The nanobody in this example was modelled against one face of a DUF1735 domain-containing protein. That face combines the exposed edge of a strand, rich in glycine and centred on a leucine, with a neighbouring loop, a short helix and a scatter of acidic side chains. Structures and outcomes alike were computed: a structure prediction model's view of the interface, not a laboratory assay, decided how each variant fared. Residues are numbered sequentially along each chain shown.

Target sequence: MAKFINFNIVGGYDVATGAADASLNGDNLVAVDGILNVKAEAGLGGEYNVVLQLTGGLSCRVTCSTDADATDPAASIPSASNYLALMKKAVNRAITANPGGVKASVILPLDSDDPNIKYDESLRVYWKDILIS

Starting nanobody, the first parent: QVQLVESGGGLVQPGGSLRLSCAASGFTSSLNLLSWVRQAPGEGFEWVSSITKDGRIRDGDSAKGRFTTSRDDAKNTLYLQMSNLQPEDTGVYYCATADRRSRSYEDASWGQGTQVTVSS

Predicted complex (target, then binder):
């Protein structure tokens, strides 16, 4: 049975067109069987991404931001130390998870260096864009 | 087609300063984003900083507190003022622009790069 990871988008913003895009909002599923490797990187705008290398010569680029509104992710980059490494870990955690259903959501950590902070809406990081190319 | 030319690199001692320039020419009216990217020997690309057409600046971890990015719209020139340079800053510094699309390194227009070497 194929397993999916999920990128739940809030305030979707299409980086390719440079505009808010509400059609991105909500669950965005990627089949785990199709993922060859995962990396995290800052793009040319500085926005933080995970890049999933997919079968068939495709890639999936998923972008995050600290702003819940549909604004350019490059304007609101996470400031916590080593956040790109944490993004990669979050993806790998979802890939290896055993959820009670067919999907595992990729949960972004808070934008904080303090590991004792477990819940603070002002530190939340959101998925904003997903592009398969 | 946009053409990008970097200059201002050189050899400096630790703690020193350099000012890099990137002159943009050609199809410049649609440039929404200009970026500095560096590559240390044997390593991948590292995003350093970016400035948007409307002047918003974003700095990567390596640049915060030490590097200042600016843009001269009249000259279509991007600047990187680097201070307190350390050996870890050694590498080739590139100017790059993503005129819109994915902001991936593969889709960008690149200059040829300028070498920065920090050594005692």

On the target, L44 sat at the middle of the covered surface, flanked by A42, G45, G46 and E47. The loop from Y13 to G18 lay to one side and the helix residues A74 and A75 to another. In the starting model, the binder's L33, S35, W47, A98 and Y105 gathered around target L44. Binder R58 reached the backbone of A74, R100 packed on A16, and R103 formed salt bridges with E47 and D72. Each trial below was compared with the parent, meaning the best design so far.

## Trial 1: S50N, A96W and R101F

Three binder residues changed together. S50, in CDR2, lightly touched target L44, G45 and G46; A96, in CDR3, grazed L44; R101, also in CDR3, brushed V15 and A16. The combination was worth a look because it was predicted to impair binding to the target, and by a large margin. The parent stood. The model no longer placed any of the three residues confidently. Tryptophan is far larger than alanine, so crowding at position 96 may have contributed, but the trial could not separate the three substitutions.

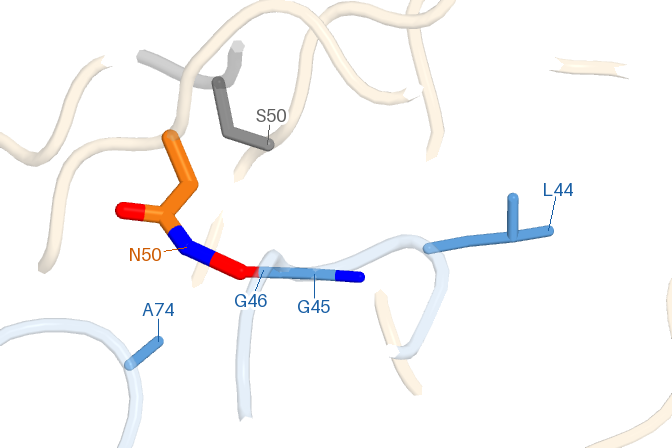
Close-up of S50N, with the old side chain in gray, the new one in orange and target residues L44, G45, G46 and A74 in blue. In every panel, a dashed line is a polar contact in that particular model; some don't hold up in repeat predictions, and the text doesn't count them.

## Trial 2: A98M

Consider A98M, a single substitution in CDR3. The parent's alanine packed on target L44. Relative to the parent, the predicted affinity of this binder for the target was lowered, and the parent was kept. M98 had no reliable placement in the model. Methionine is longer and bulkier than alanine, and the likely reason is that this pose had no room for it beside L44.

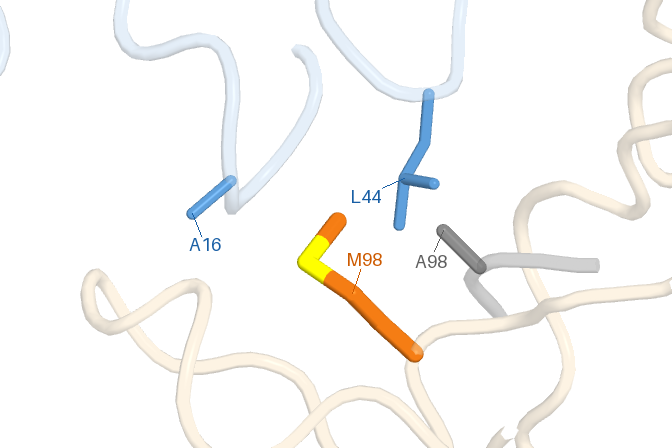
Close-up of A98M, with target residues A16 and L44.

## Trial 3: R101W

R101, in CDR3, made only light contact with target V15 and A16. With R101W introduced, the model expected tighter binding, and the variant became the parent. The binder shifted on the target, and W101 packed on L131. N32 and L33 now packed on A16, and the side chain of S50 hydrogen-bonded to the backbone of G45. In exchange, W47 and A98 lost their packing on L44, and R58 lost its hydrogen bond to A74. The gain probably owed something to the broad, nonpolar tryptophan meeting a leucine, although the shift makes its share hard to judge.

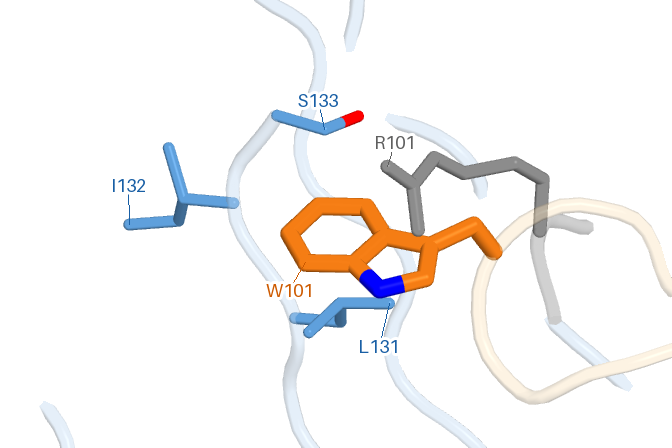
Close-up of R101W, the old binder laid onto the new pose, with target residues L131, I132 and S133.

## Trial 4: R58Y, R100G and W101R

This trial returned position 101 to arginine and changed two other positions. In the parent, the side chain of R58 hydrogen-bonded to the backbone of target G45 and G46. R100 packed on D14 and L131 and formed salt bridges with D14, D21 and D129, while W101 packed on L131. The binder with all three substitutions was predicted to bind the target much more avidly than the parent, and it took the parent's place.

The pose shifted again. Y58 packed on A74 and A75, while G100 and R101 only skimmed A16. N32 gained hydrogen bonds to the backbone of V15 and A16, and the bond from S50 moved to the backbone of L44. Tyrosine's aromatic ring suits a surface of small alanines, which may explain part of the gain. The contacts do not show why giving up R100's salt bridges cost so little, and no variant isolated any of the three.

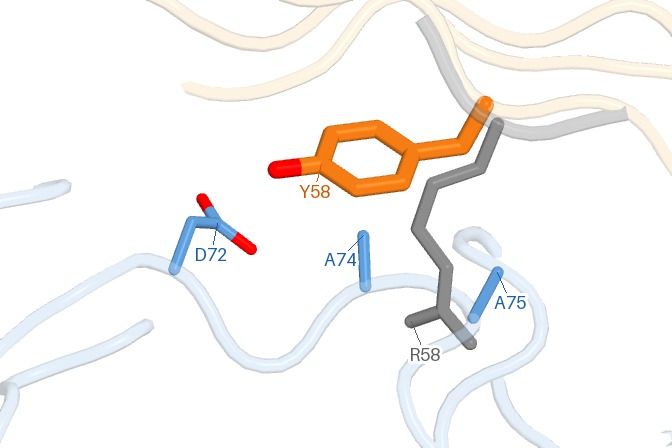
Close-up of R58Y, the old binder laid onto the new pose, with target residues D72, A74 and A75.

## Trial 5: Y105D

Y105, in CDR3, packed on target G43 and L44. The Y105D variant of this binder was predicted to be a much weaker binder than the parent, which was retained. D105 could not be placed with confidence. Aspartate has no aromatic ring and carries a negative charge, so it probably could not replace tyrosine's packing against a leucine.

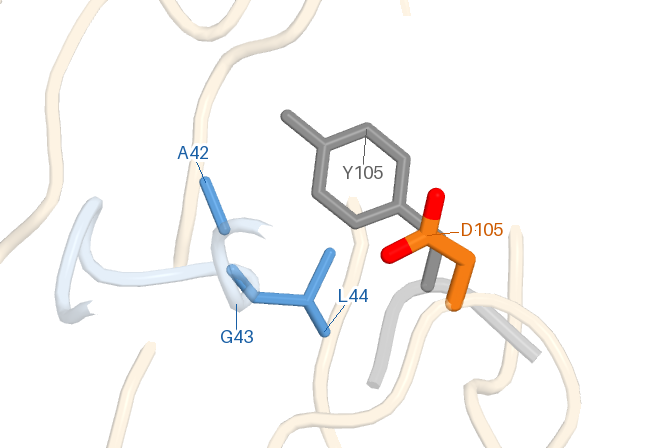
Close-up of Y105D, with target residues A42, G43 and L44.

## Trial 6: A98M

The substitution from trial 2 was tried again in the newer parent, where A98 only grazed target L44. A98M was worth a look here because it was predicted to impair binding severely, so the parent did not change. M98 found no lasting contact with the target. N32 lost its hydrogen bonds to V15 and A16, and A108 lost its packing on L44, although Y105 gained a hydrogen bond to the backbone of A42. The longer side chain may have disturbed its surroundings without finding a surface of its own.

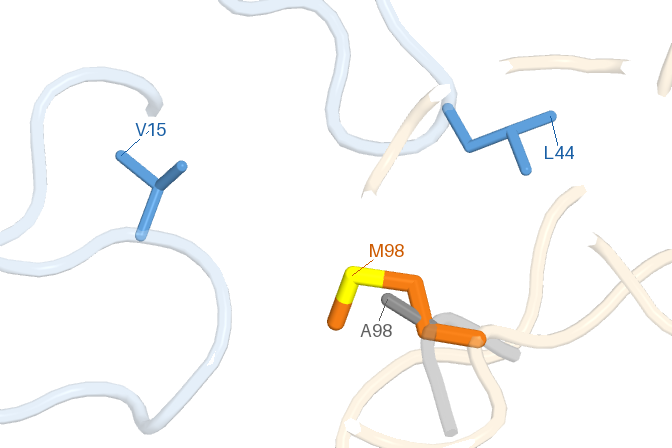
Close-up of A98M in the newer parent, with target residues V15 and L44.

## Trial 7: N32S, L33F and D107S

Consider N32S, L33F and D107S together. In CDR1, the side chain of N32 hydrogen-bonded to the backbone of target V15 and A16, and L33 packed on L44 and G45. D107, in CDR3, had no stable contact. Relative to the parent, the predicted affinity was greatly lowered, and the parent carried on. S32 and S107 made no lasting contact, and F33 kept only G45. Elsewhere, W47 packed on L44, Y105 hydrogen-bonded to the backbone of A42, and E106 formed a salt bridge with K39. These mixed contacts do not explain so large a loss.

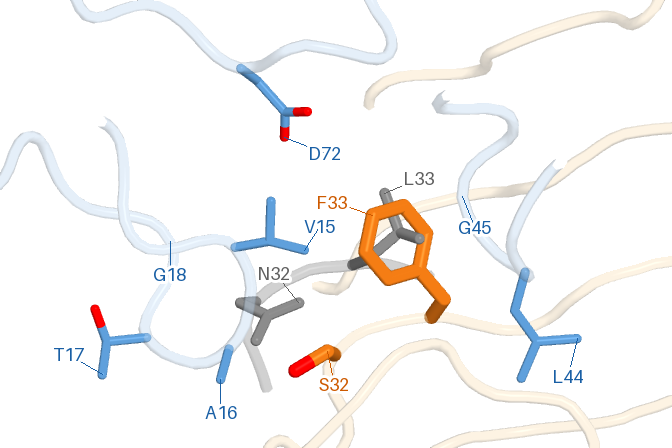
Close-up of L33F and N32S, with target residues V15, A16, T17, G18, L44, G45 and D72.

## Trial 8: A98M and D107S

A98 still grazed target L44, and D107 still lacked a stable contact. With A98M and D107S introduced together, the model expected much looser binding, and the parent remained in place. Neither new residue was positioned reliably. A98M alone had already brought a large predicted loss in this same parent, so it was probably the main cause here too.

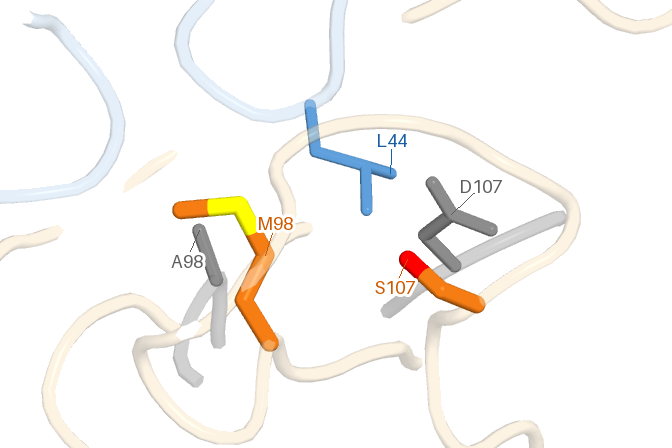
Close-up of A98M and D107S, with target residue L44.

## Trial 9: D107S

Here D107S was made alone, again at a position without a stable target contact. The binder with D107S was predicted to bind the target about as avidly as the parent, which was not replaced. S107 made no stable contact either, while Y58 gained packing on D72. A side chain that does not engage the target can probably lose its charge at little cost.

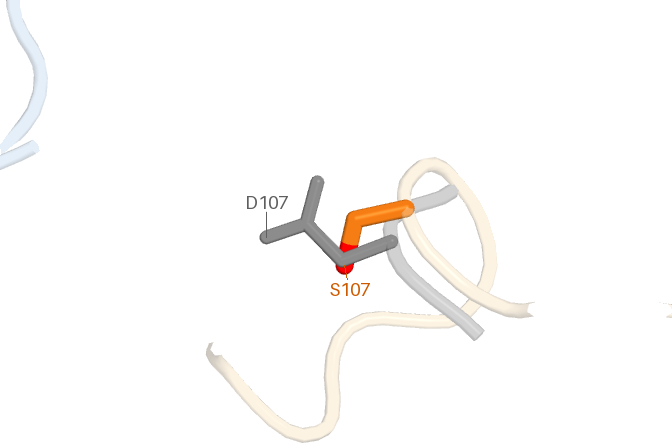
Close-up of D107S, where no target residue is close enough to be drawn.

## Trial 10: R56T

R56, in CDR2, made slight contact with target T71. The R56T variant was predicted to be about the same as the parent in binding, and the parent was kept. T56 made no lasting contact, while N32 gained packing on G18. The arginine's contact was so slight that losing it probably mattered little.

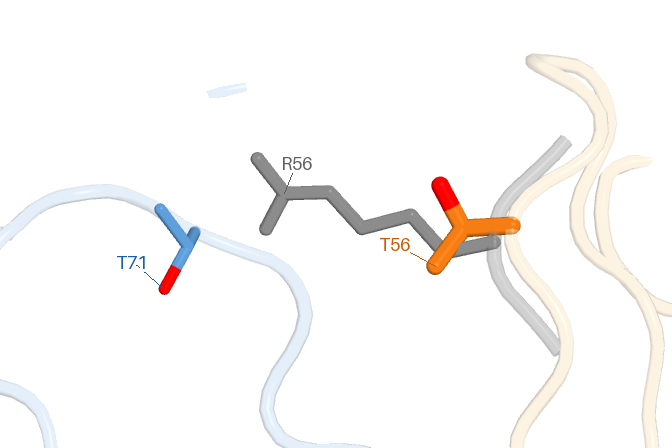
Close-up of R56T, with target residue T71.

## Trial 11: N32D and Y105E

N32 hydrogen-bonded through its side chain to the backbone of target V15 and A16, and Y105 packed on G43 and L44. N32D with Y105E was worth a look because the pair was predicted to impair binding greatly, leaving the parent unchanged. Neither acidic residue had a dependable placement. Glutamate, like the aspartate of trial 5, lacks the aromatic ring of Y105, which may account for much of the loss, though the share due to N32D is unknown.

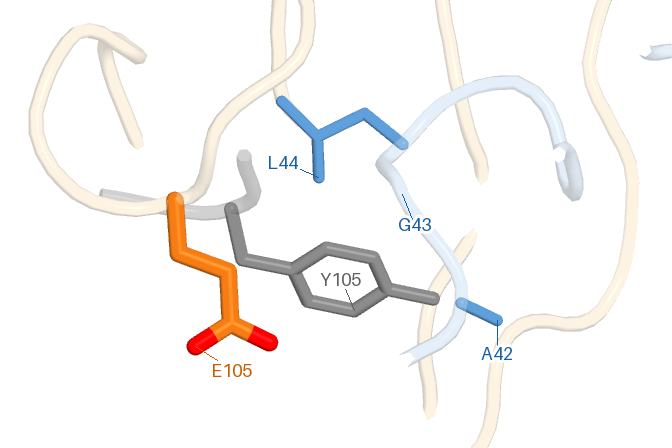
Close-up of Y105E, with target residues A42, G43 and L44.

## Trial 12: L33F and A98M

Consider L33F combined with A98M. L33 packed on target L44 and G45, and A98 lightly touched L44. Relative to the parent, the predicted affinity was raised, and this binder became the parent. F33 held L44 and G45, M98 packed on A16, and Y58 added D72, although N32 lost its hydrogen bonds to V15 and A16. A98M had failed to help without L33F, so its value seems to depend on its surroundings. With phenylalanine at 33, the flexible, nonpolar methionine apparently found a surface on A16.

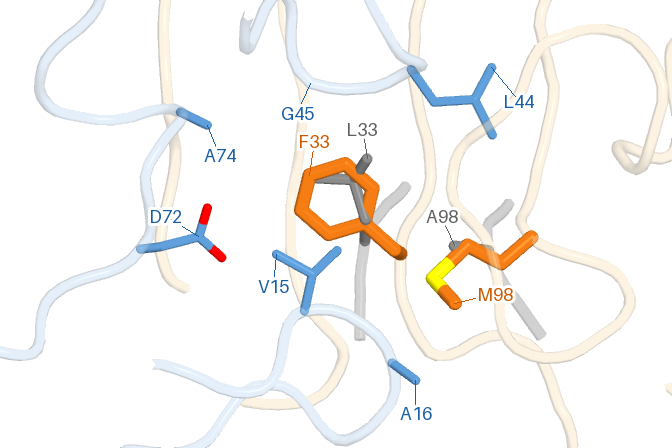
Close-up of L33F and A98M, with target residues V15, A16, L44, G45, D72 and A74.

## Trial 13: R103Y and S104Y

R103, in CDR3, packed on target V15 and E47, shared a backbone-to-backbone hydrogen bond with L44, and formed salt bridges with E47 and D72. S104 lightly touched E41, L44 and R61. With both tyrosines introduced, the model expected far looser binding, and the parent held its place. Neither tyrosine was placed confidently. Tyrosine has no positive charge with which to answer E47 and D72, a likely cause, though S104Y may have added to the loss.

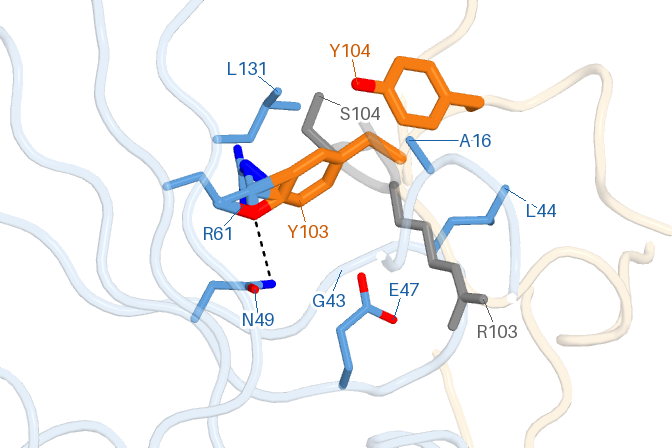
Close-up of R103Y and S104Y, with target residues A16, G43, L44, E47, N49, R61 and L131.

## Trial 14: R56K and S102P

R56 now brushed target Y13 and G18, and S102, in CDR3, brushed R61 and L131. The binder with R56K and S102P was predicted to bind the target far less avidly than the parent, which was therefore kept. The model settled on no trustworthy position for either residue. Lysine keeps arginine's positive charge, so the rigid proline is the likelier cause, but the two were never separated.

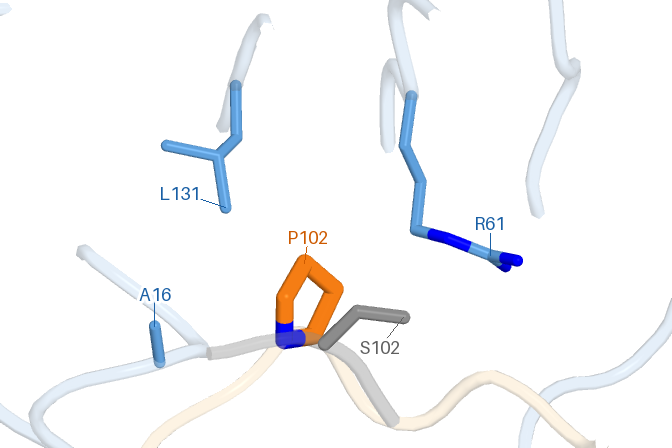
Close-up of S102P, with target residues A16, R61 and L131.

## Trial 15: S35D, Y58W and S104D

The side chain of S35, in CDR1, hydrogen-bonded to the backbone of target L44. Y58 packed on D72, A74 and A75, and S104 skimmed E41, L44 and R61. The variant with all three substitutions was predicted to be a much weaker binder than the parent, which stayed. None of the new residues was confidently placed. The two aspartates put negative charge where neutral serines had been, which may have hurt, but Y58W cannot be ruled out.

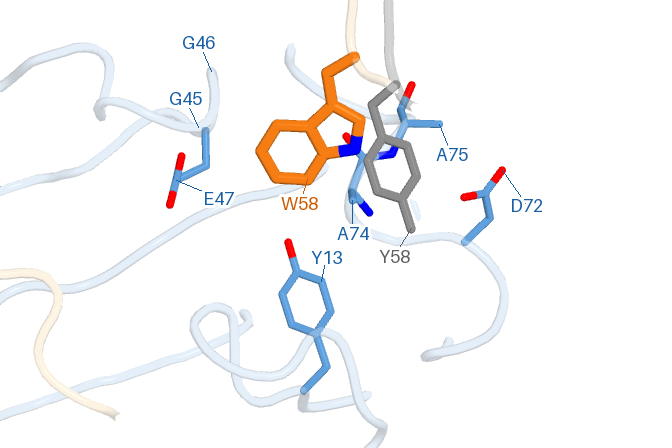
Close-up of Y58W, with target residues Y13, G45, G46, E47, D72, A74 and A75.

## Trial 16: F33S

F33 packed on target L44 and G45. F33S was worth a look because it was predicted to impair binding to the target by a wide margin, and the parent was not replaced. S33 had no reliable position. Serine is small and polar, and probably could not supply the nonpolar surface that phenylalanine had offered L44.

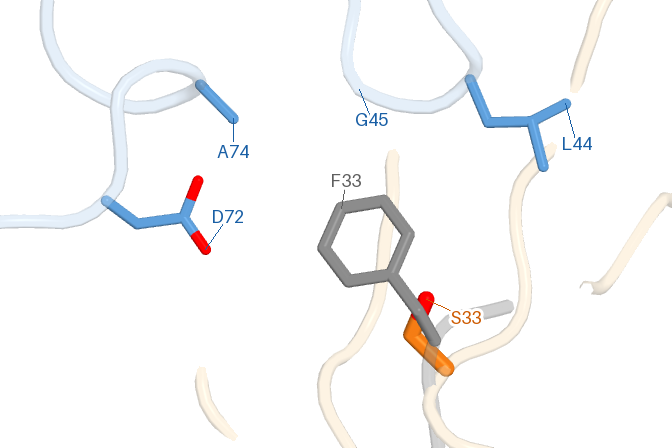
Close-up of F33S, the variant laid onto the earlier design's pose, with target residues L44, G45, D72 and A74.

## Trial 17: S35I

Consider S35I, which replaced the serine whose side chain hydrogen-bonded to the backbone of target L44. Relative to the parent, the predicted affinity was greatly lowered, and the parent stood. I35 was not placed with confidence. Isoleucine's side chain cannot form a hydrogen bond, so the loss of that link is the likely reason, perhaps with its extra bulk.

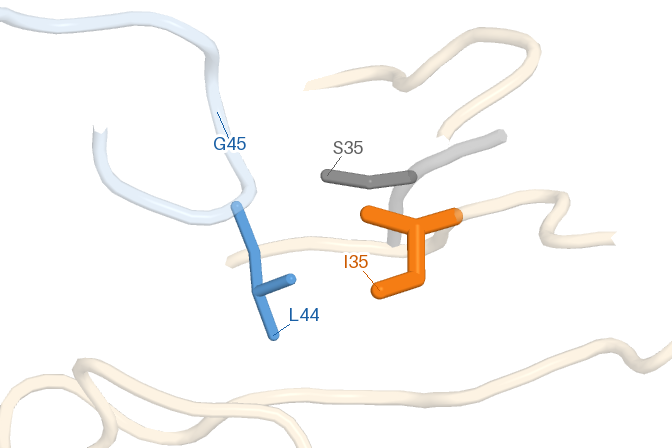
Close-up of S35I, with target residues L44 and G45.

The best design overall was therefore the parent from trial 12. It differed from the starting nanobody by L33F, R58Y, A98M and R100G, and was predicted to bind far better.

Final nanobody: QVQLVESGGGLVQPGGSLRLSCAASGFTSSLNFLSWVRQAPGEGFEWVSSITKDGRIYDGDSAKGRFTTSRDDAKNTLYLQMSNLQPEDTGVYYCATMDGRSRSYEDASWGQGTQVTVSS

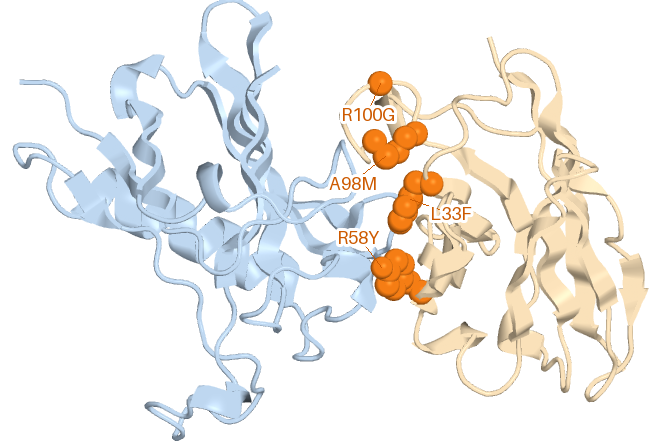
The whole final complex, with the target in pale blue, the binder in pale orange and the side chains that differ from the start shown as orange spheres.

## What this target wants from a binder

The predictions favor a binder that closes around target L44 with both nonpolar and hydrogen-bonding side chains. Position 33 needs a sizeable nonpolar residue: phenylalanine served in the final design, and serine there was costly. Position 35 favors a small residue able to hydrogen-bond to the backbone of L44, and isoleucine did not suit it. Position 105 favors tyrosine; aspartate alone was predicted to be damaging, and glutamate fared no better in a pair.

Around that centre, arginine at 103 appears well matched to the acidic E47 and D72, though it was tested only alongside a change at 104. Tyrosine at 58 suits the alanines of the helix, but it arrived with R100G and W101R, so its own contribution is unproven. Methionine at 98 is conditional: it was predicted to help only in company with F33, and to hurt in the earlier settings.

Positions 56 and 107 look more forgiving, since R56T and D107S changed little. The predictions advise against acidic residues at 105, and against trading away the serine at 35 or the nonpolar residue at 33. They also urge caution with proline at 102 and with substitutions at 50, 96 and 104, where losses came only in combinations and the blame remains unassigned.